Edits to a minibinder against a Streptomyces GbsR/MarR family regulator

The target is a GbsR/MarR family transcriptional regulator from Streptomyces cyaneofuscatus, possibly one domain of the full protein. The binding site is mostly helical, with leucines and aromatic side chains interspersed with polar residues and several arginines.

Target sequence: MGSLMERWGLPQATGRLFGYLLLRNKPVDLDTMTRELGRAKSGLSVAARQLEAWTLARRSTRPGSRRIDYETVGDLQHLLLVNNAHMRKFTETLSSGIPVAHGEARDRLASLADLFSGFVEQTEALVADWEARRTTS

The starting design is an 80-residue minibinder that meets the target mainly through two helices.

Starting sequence: NNNNKLSKKARKAIKEELLYTIDVLKFMLRVIQHLIDKVRKDMKKDDEEGKAALRYLLKLKSIYQDFLDKVQDFLKKYFN

Here is the predicted structure of the unmutated complex.
Amino acid sequence: MGSLMERWGLPQATGRLFGYLLLRNKPVDLDTMTRELGRAKSGLSVAARQLEAWTLARRSTRPGSRRIDYETVGDLQHLLLVNNAHMRKFTETLSSGIPVAHGEARDRLASLADLFSGFVEQTEALVADWEARRTTS
Amino acid sequence: NNNNKLSKKARKAIKEELLYTIDVLKFMLRVIQHLIDKVRKDMKKDDEEGKAALRYLLKLKSIYQDFLDKVQDFLKKYFN
């Protein structure tokens, strides 16, 4: 059923921080985040660490400053890749259960595996098409 | 038939993963929507790159929303 990492949805607060960093598109420290987002510094620190652990953000320092800045490391495509990896692992777990399941239980596992694999295939195809456009234009 | 049921452990694990997936999909839809709004705000007249980005993001939103709906329906039908 997968590792603890497959259970990591980005919590709503972490998702808001990621969206904020994407839109800002330059490094920002926690004190500025606190002021602009109106959220407690401790909660933003946790969210920033989650993004860093997922390689969606990185820490940096500016010359002449002791403050820690955060910025996005990847773009939307990196986030899509992380999510698809989680869902692919779940599909593999479901597939391991299908041979030993019977009747409606087997049909439900197969249906769920198809649903997840179809989503992964659709998103991967769309991202690939977009990336091909960027490299040829 | 009783033999047609998933084990209690397997059922619990699958339900937990579906709830997690729903949270992830809702988060991703919020990110995608923010990017759509930014592209629309920043687009200039005759901005072919902006138009292409918008088409891409709208297709992505559609795929994510459809999947979210289907996961929620599956959860409701089989794990309520």

All structures and binding outcomes here are computed, and none is measured in the laboratory. Each variant is built on the best design so far, initially the starting design, and compared with it. Edits always refer to binder positions.

1. K5Q registers as a possible no-op for predicted affinity. Binder K5, in the N-terminal loop, only grazes target A105, and the glutamine finds no lasting partner. Binder F27 also loses contact with target F18. The lysine's charge appears to matter little at this edge of the interface, and the edit is not kept.

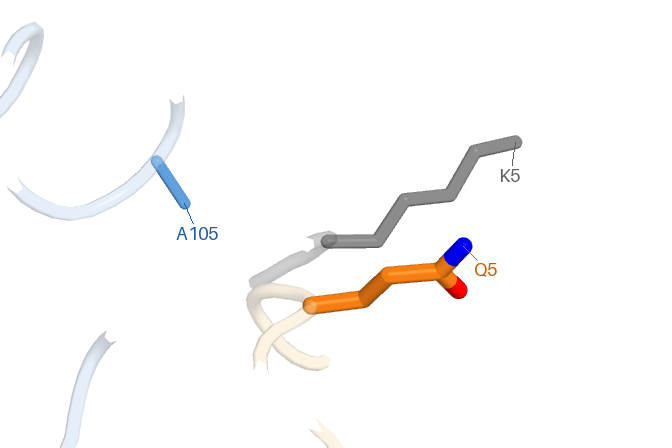
K5Q beside target A105, with the old side chain in gray, the new one in orange and target residues in blue. Throughout, dashed lines are the polar contacts of just the one model drawn; only those that persist from model to model count as bonds in the text.

2. For A52K with Y56F, the short version is that predicted binding likely does not change. In helix 2, binder A52 rests against target R133, whereas the lysine only brushes target W130. Phenylalanine at binder position 56 retains the tyrosine's contacts with target L126 and W130 but lacks the hydroxyl that hydrogen-bonds to target Q77. In helix 1, binder L25, F27 and M28 lose touch with target M87, L79 and L80, respectively. Neither edit is carried forward.

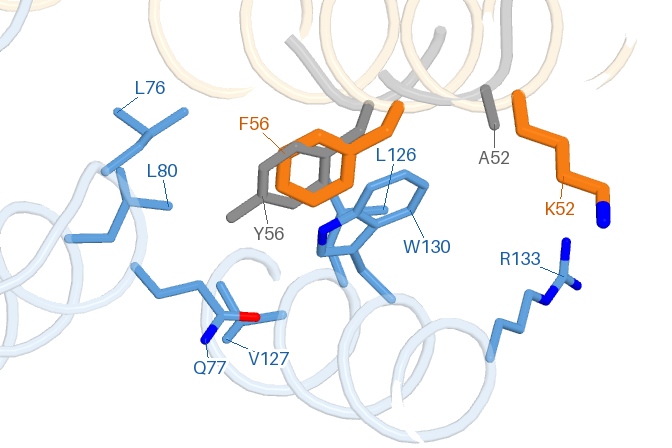
A52K and Y56F with target Q77, L126, W130, R133 and nearby residues.

3. The Y56F variant's engagement with the target is expected to remain steady. On its own, the edit again removes the hydrogen bond to target Q77 while the ring stays against target L126 and W130. Binder L35 gains a contact with target L23. A hydrogen bond that water can replace often adds little net stability, which may be the case here. The starting design stays in place.

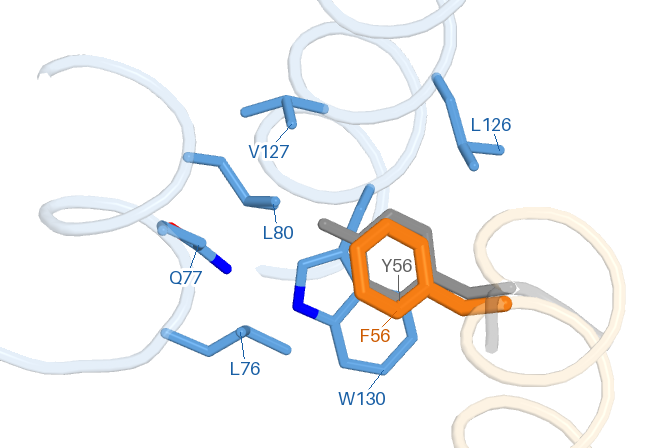
Y56F among target Q77, L126, W130 and their neighbors.

4. The complex with the E49K and Y78H variant is predicted to be about as tight as that of the best design so far. Reversing the charge of binder E49, in helix 2, breaks its salt bridge with target R133. At the other end of that helix, histidine keeps the contact of binder Y78 with target R108 and adds a hydrogen bond to it. Binder Y20, L25 and F27 lose contacts with target R7, M87 and L79, respectively. The edits could offset each other or each matter little, and both are dropped.

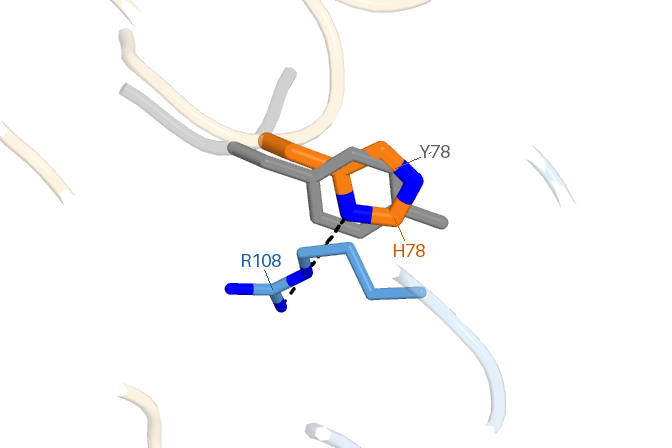
Y78H next to target R108.

5. The modelled effect of E17N leaves target engagement comparable to the best design so far. Binder E17, in helix 1, lies against target F90, as does the shorter, neutral asparagine, suggesting that this contact needs no charge. Elsewhere, the backbone hydrogen bond from binder N4 to target A105 disappears, as do the contacts of binder R30 with target Q12 and binder K38 with target L23. The edit is not kept.

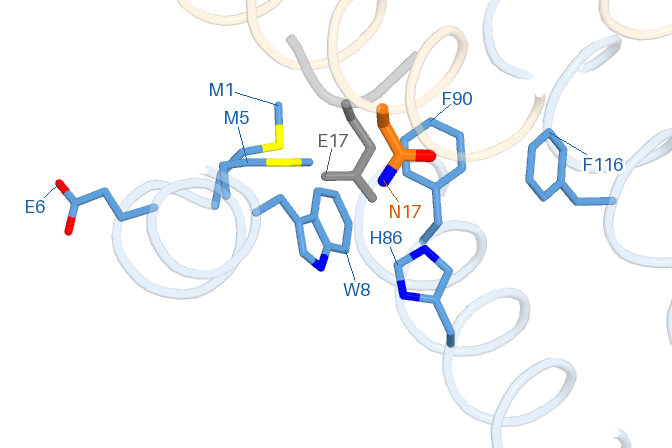
E17N with target residues including W8, H86, F90 and F116.

6. With R30G, predicted binding to the target rises. Binder R30, in helix 1, leans on target Q12, while the glycine only skims target Q12, G15 and R16. The neighboring binder V31 now settles against target G15 and forms a backbone-to-backbone hydrogen bond with it, and binder D23 gains a salt bridge with target R7. Contacts of binder L35 with target L76 and binder Y64 with target T123 are lost. Glycine usually destabilizes a helix, but removing a long, positive side chain near target R16 plausibly relieves crowding or repulsion and lets the helices approach more closely. This variant becomes the best design so far, and later variants carry G30.

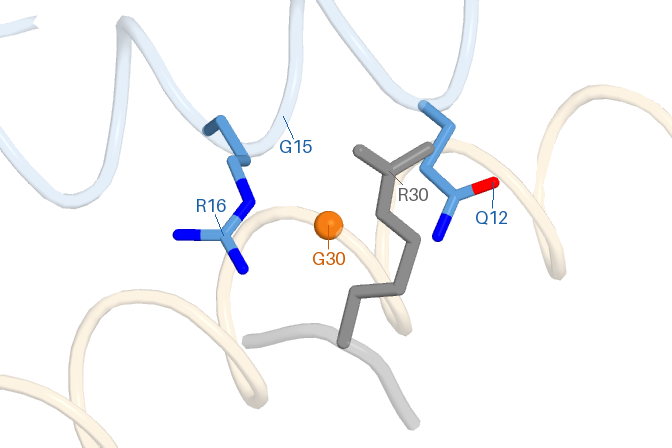
R30G facing target Q12, G15 and R16.

7. A52K with Y56F, now alongside G30, is flagged as probably neutral for computed affinity. The lysine gives up the contact of binder A52 with target R133 and finds no stable replacement, as might be expected of a positive side chain near an arginine. The phenylalanine again stays on target L126 and W130 without bonding to target Q77. Neither edit is adopted.

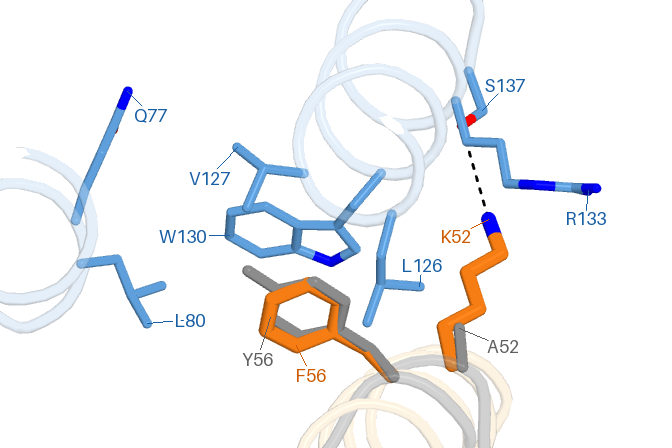
A52K and Y56F near target Q77, L126, W130 and R133.

8. In short, Y56F by itself on the G30 design likely makes no difference to predicted binding. The hydrogen bond to target Q77 goes, and the nonpolar contacts with target L126 and W130 persist. The hydroxyl thus looks dispensable with either residue at binder position 30. The edit is set aside.

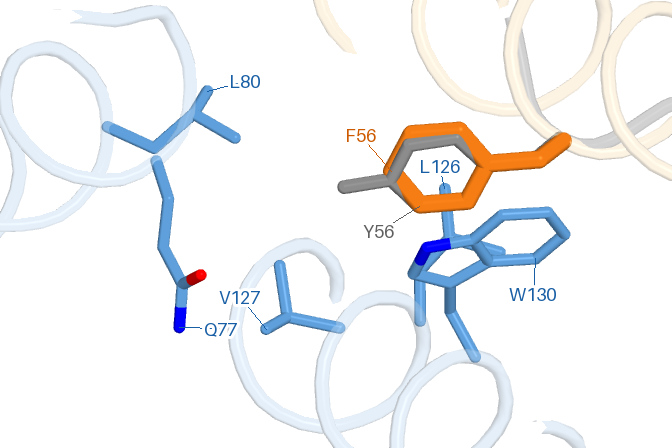
Y56F with target Q77, L80, L126, V127 and W130.

9. The K26I variant's modelled engagement with the target likely stays level. Binder K26, in helix 1, touches target P11, and the isoleucine reaches both P11 and target Q12. Binder L35 also regains its contact with target L76. The nonpolar stem of lysine may already supply most of what a hydrophobic residue can offer here, and the edit is not retained.

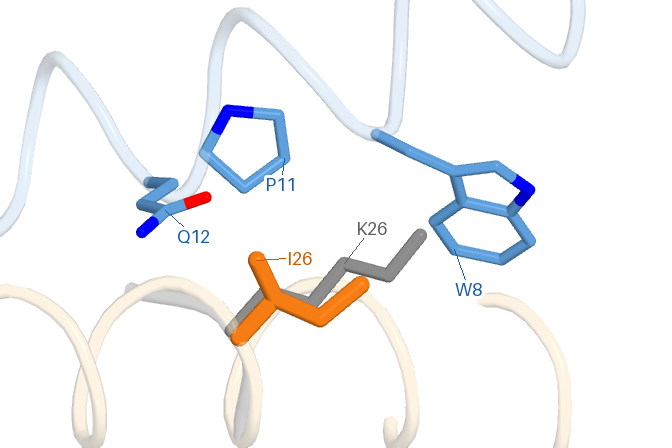
K26I beside target W8, P11 and Q12.

10. The target is predicted to hold the H34E variant about as tightly as the best design so far. Binder H34, late in helix 1, sits against target R16, G19 and Y20. Glutamate preserves these contacts and adds a salt bridge with target R16, but the bridge between binder D23 and target R7 is lost. One ion pair may simply be traded for another, and the edit is not kept in this variant.

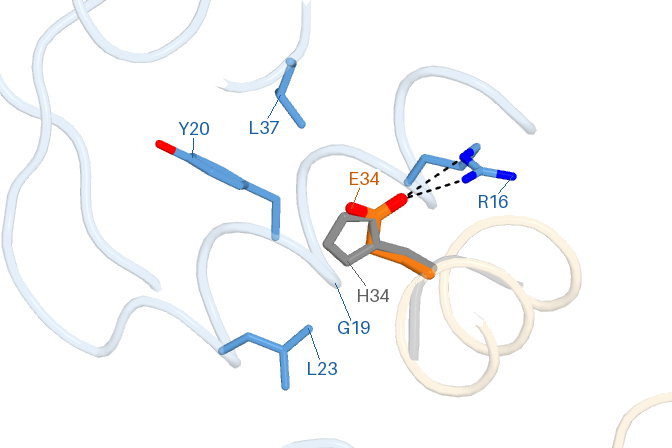
H34E with target R16, G19, Y20, L23 and L37.

11. Y56L gives computed target engagement comparable to that of the best design so far. Leucine loses the tyrosine's hydrogen bond to target Q77 yet still meets target L126 and W130. Together with the phenylalanine variants, this suggests that a sizeable nonpolar side chain suffices at this position, aromatic or not. The binder keeps Y56.

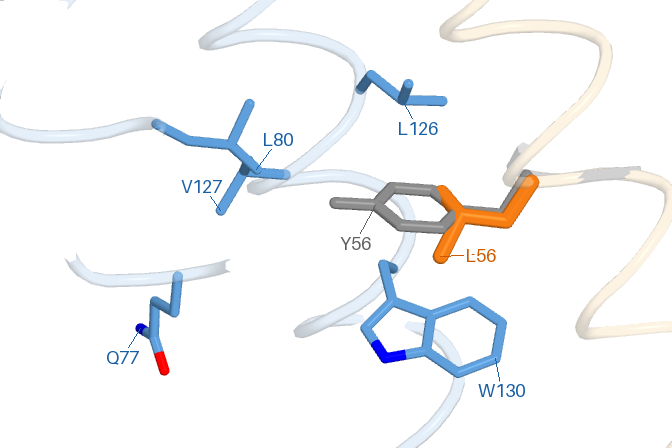
Y56L among target Q77, L80, L126, V127 and W130.

12. With I63L and Y78E, binding holds steady in the prediction. Binder I63, midway along helix 2, contacts target F119, Q122 and L126, and the differently branched leucine keeps Q122 and L126 but lets go of F119. Glutamate at binder position 78 stays against target R108, as the tyrosine does, and forms a salt bridge with it. The charges are complementary, but any benefit is either negligible or masked by the other edit. Both are dropped.

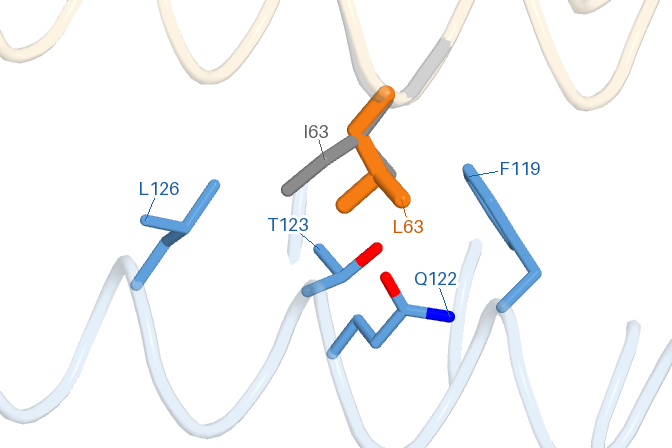
I63L with target F119, Q122, T123 and L126.

13. F27Y with M28Y is flagged for a possible loss of predicted affinity. Binder F27, in helix 1, occupies a largely nonpolar pocket lined by target P11, T14, G15, F18, L51, W54, L56 and L79. The tyrosine leaves this pocket, lying instead against target R16 and G19 and hydrogen-bonding to the backbone of target R16 and Y20. Tyrosine at binder position 28 keeps the methionine's contacts with target L79 and L80 and adds target N83.

Binder V31 loses both its contact and its backbone hydrogen bond with target G15, and binder D23 exchanges its salt bridge with target R7 for a hydrogen bond to target Q12. New contacts of binder H34 with target L23 and binder L35 with target L76 do not make up the difference. The pocket may reject a hydroxyl, or the rigid ring at position 28 may displace the helix; the paired edits cannot separate these explanations. Both are discarded.

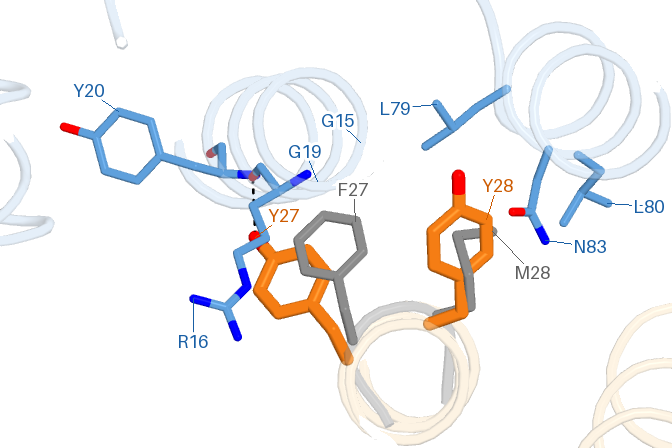
F27Y and M28Y, with the old binder laid onto the new pose, near target G15, R16, G19, Y20, L79, L80 and N83.

14. For H34E with K38H, the short version is likely better binding in the prediction. As before, the glutamate keeps the contacts of binder H34 with target R16, G19 and Y20 and forms a salt bridge with R16. One helical turn along, histidine contacts target L23 just as binder K38 does. Because H34E alone makes no clear difference, the gain appears to need K38H, either by itself or in combination, although the contacts at position 38 do not show why. One possibility is that removing the lysine's charge leaves the glutamate freer to pair with target R16. This variant becomes the best design so far, carrying G30, E34 and H38.

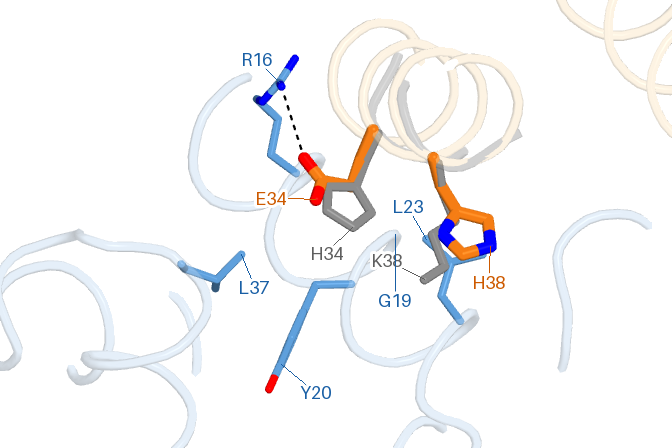
H34E and K38H facing target R16, G19, Y20, L23 and L37.

15. Engagement of the E49Q and V71I variant with the target is expected to stay the same. Neutralizing binder E49 removes its salt bridge with target R133, and binder A52 also loses touch with that arginine. Binder V71, in helix 2, hardly reaches target L115 and F116, whereas the larger isoleucine rests on F116. Both variants that break the R133 bridge are tolerated, which suggests that it is not essential, though each has a second edit that could compensate. Neither edit is carried forward.

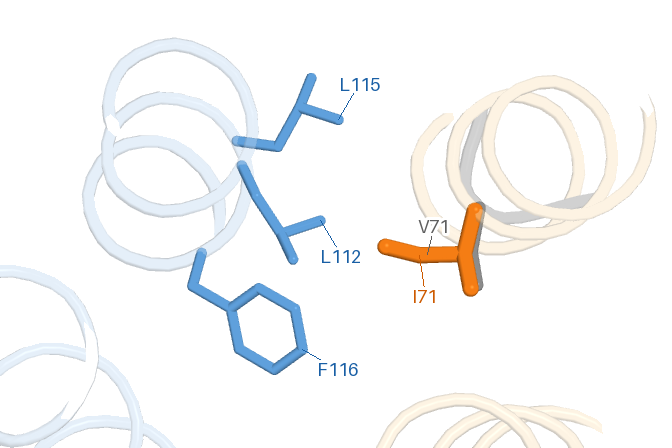
V71I near target L112, L115 and F116.

16. The complex with the Y78H variant is modelled to be as tight as that of the best design so far. Histidine retains the tyrosine's contact with target R108 and adds a hydrogen bond, while binder N4 recovers its backbone hydrogen bond with target A105. Neither histidine nor glutamate at position 78 has brought a gain, perhaps because polar bonds at the rim of the site compete with water. The edit is not kept.

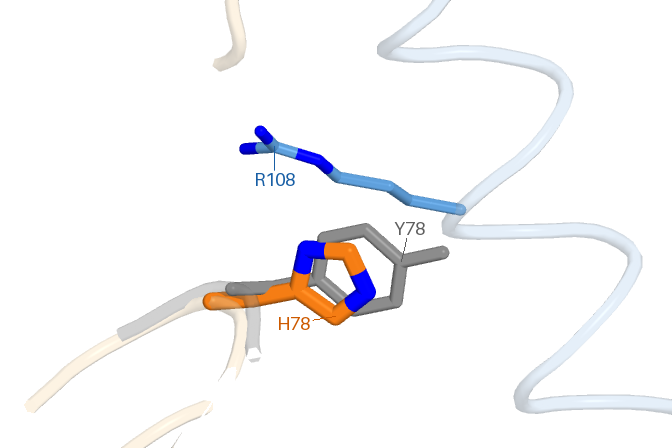
Y78H beside target R108.

17. The predicted effect of Y20L with Y64S is engagement on a par with the best design so far. Binder Y20, in helix 1, lies against target H86, which the leucine scarcely reaches. Binder Y64, in helix 2, contacts target L80 and F119, while the small serine only grazes F119. Binder L25 gains a contact with target F119, and binder M28 loses one with target L79. Removing two rings might be expected to cost more, and binder L25 may partly fill in for the lost Y64. Both edits are set aside.

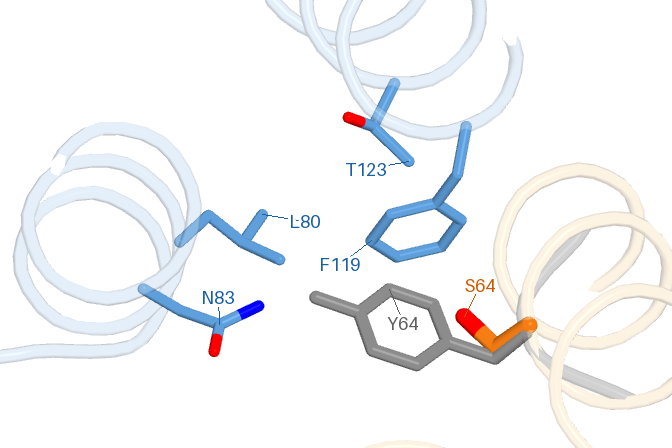
Y64S with target L80, N83, F119 and T123.

18. With Y56F and F74L, computed binding holds level. Position 56 again loses its bond to target Q77 and keeps its contacts with target L126 and W130. Binder F74, late in helix 2, rests on target R108 and L112, whereas leucine makes only glancing contact with target L112 and L115. Binder F79 now meets target L112, which may compensate. Binder L35 also regains target L76, and binder N4 hydrogen-bonds to the backbone of target A105. Neither edit is adopted.

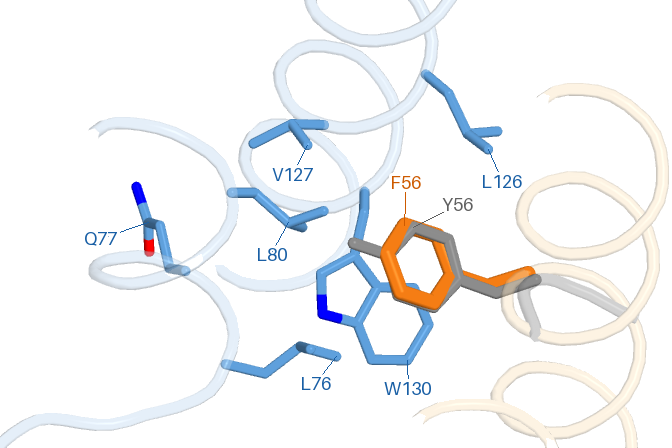
Y56F with target L76, Q77, L80, L126, V127 and W130.

19. Y56F alone, on the design carrying G30, E34 and H38, registers as likely neutral for predicted affinity. The ring remains against target L126 and W130, and the missing hydrogen bond to target Q77 again has no evident cost. The edit is not kept.

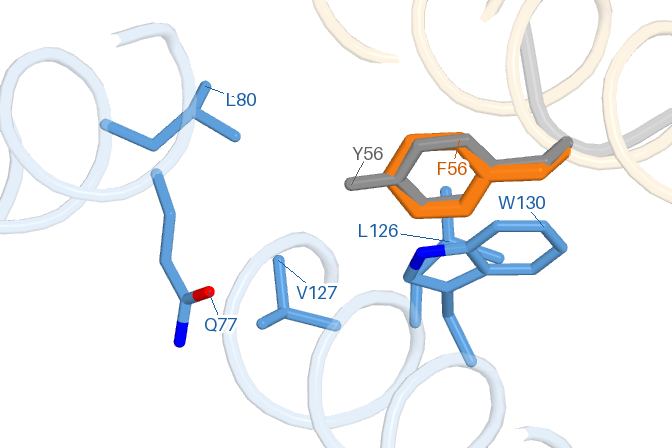
Y56F surrounded by target Q77, L80, L126, V127 and W130.

The best design overall is variant 14, which differs from the start by R30G, H34E and K38H. It is predicted to bind better than the starting design, and its interface is modelled with confidence.

Final sequence: NNNNKLSKKARKAIKEELLYTIDVLKFMLGVIQELIDHVRKDMKKDDEEGKAALRYLLKLKSIYQDFLDKVQDFLKKYFN

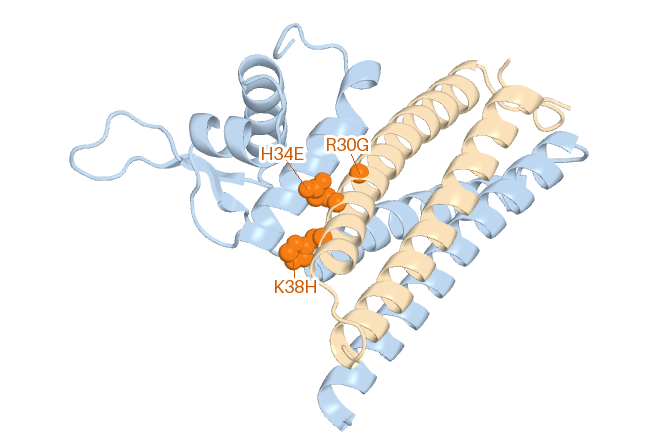
The final complex, with the target in pale blue, the binder in pale orange and the side chains that differ from the start as orange spheres.

The predictions favor a binder whose first helix fits closely against the target helix bearing G15, R16 and G19. Glycine, the only replacement tried at binder position 30, is preferred to arginine and accompanies a close approach of binder V31 to target G15. Further along, the favored combination is glutamate at 34 with histidine at 38. In the final model, binder E34 and D37 both pair with target R16, while binder L35 and H38 meet target L23.

The modelled core is nonpolar. Binder F27 fills the pocket around target F18, L51, W54 and L79, and binder M28 lies on target L79 and L80. Binder L18, L60 and F67 cover target L80, M87, L112, L115, F116, F119 and L126, although these three positions are never varied. Binder position 56 accepts tyrosine, phenylalanine or leucine against target L126 and W130, and smaller residues are tolerated at 20, 64 and 74 in the combinations tried.

The predictions argue against arginine at binder position 30 and against placing tyrosines at 27 and 28 together. They give little reason to pursue extra polar bonds to target R108 or to protect the hydrogen bond to target Q77. What they favor is a nonpolar ring seated in the pocket at position 27, minimal bulk at 30, and an acidic, less positive helix face opposite target R16.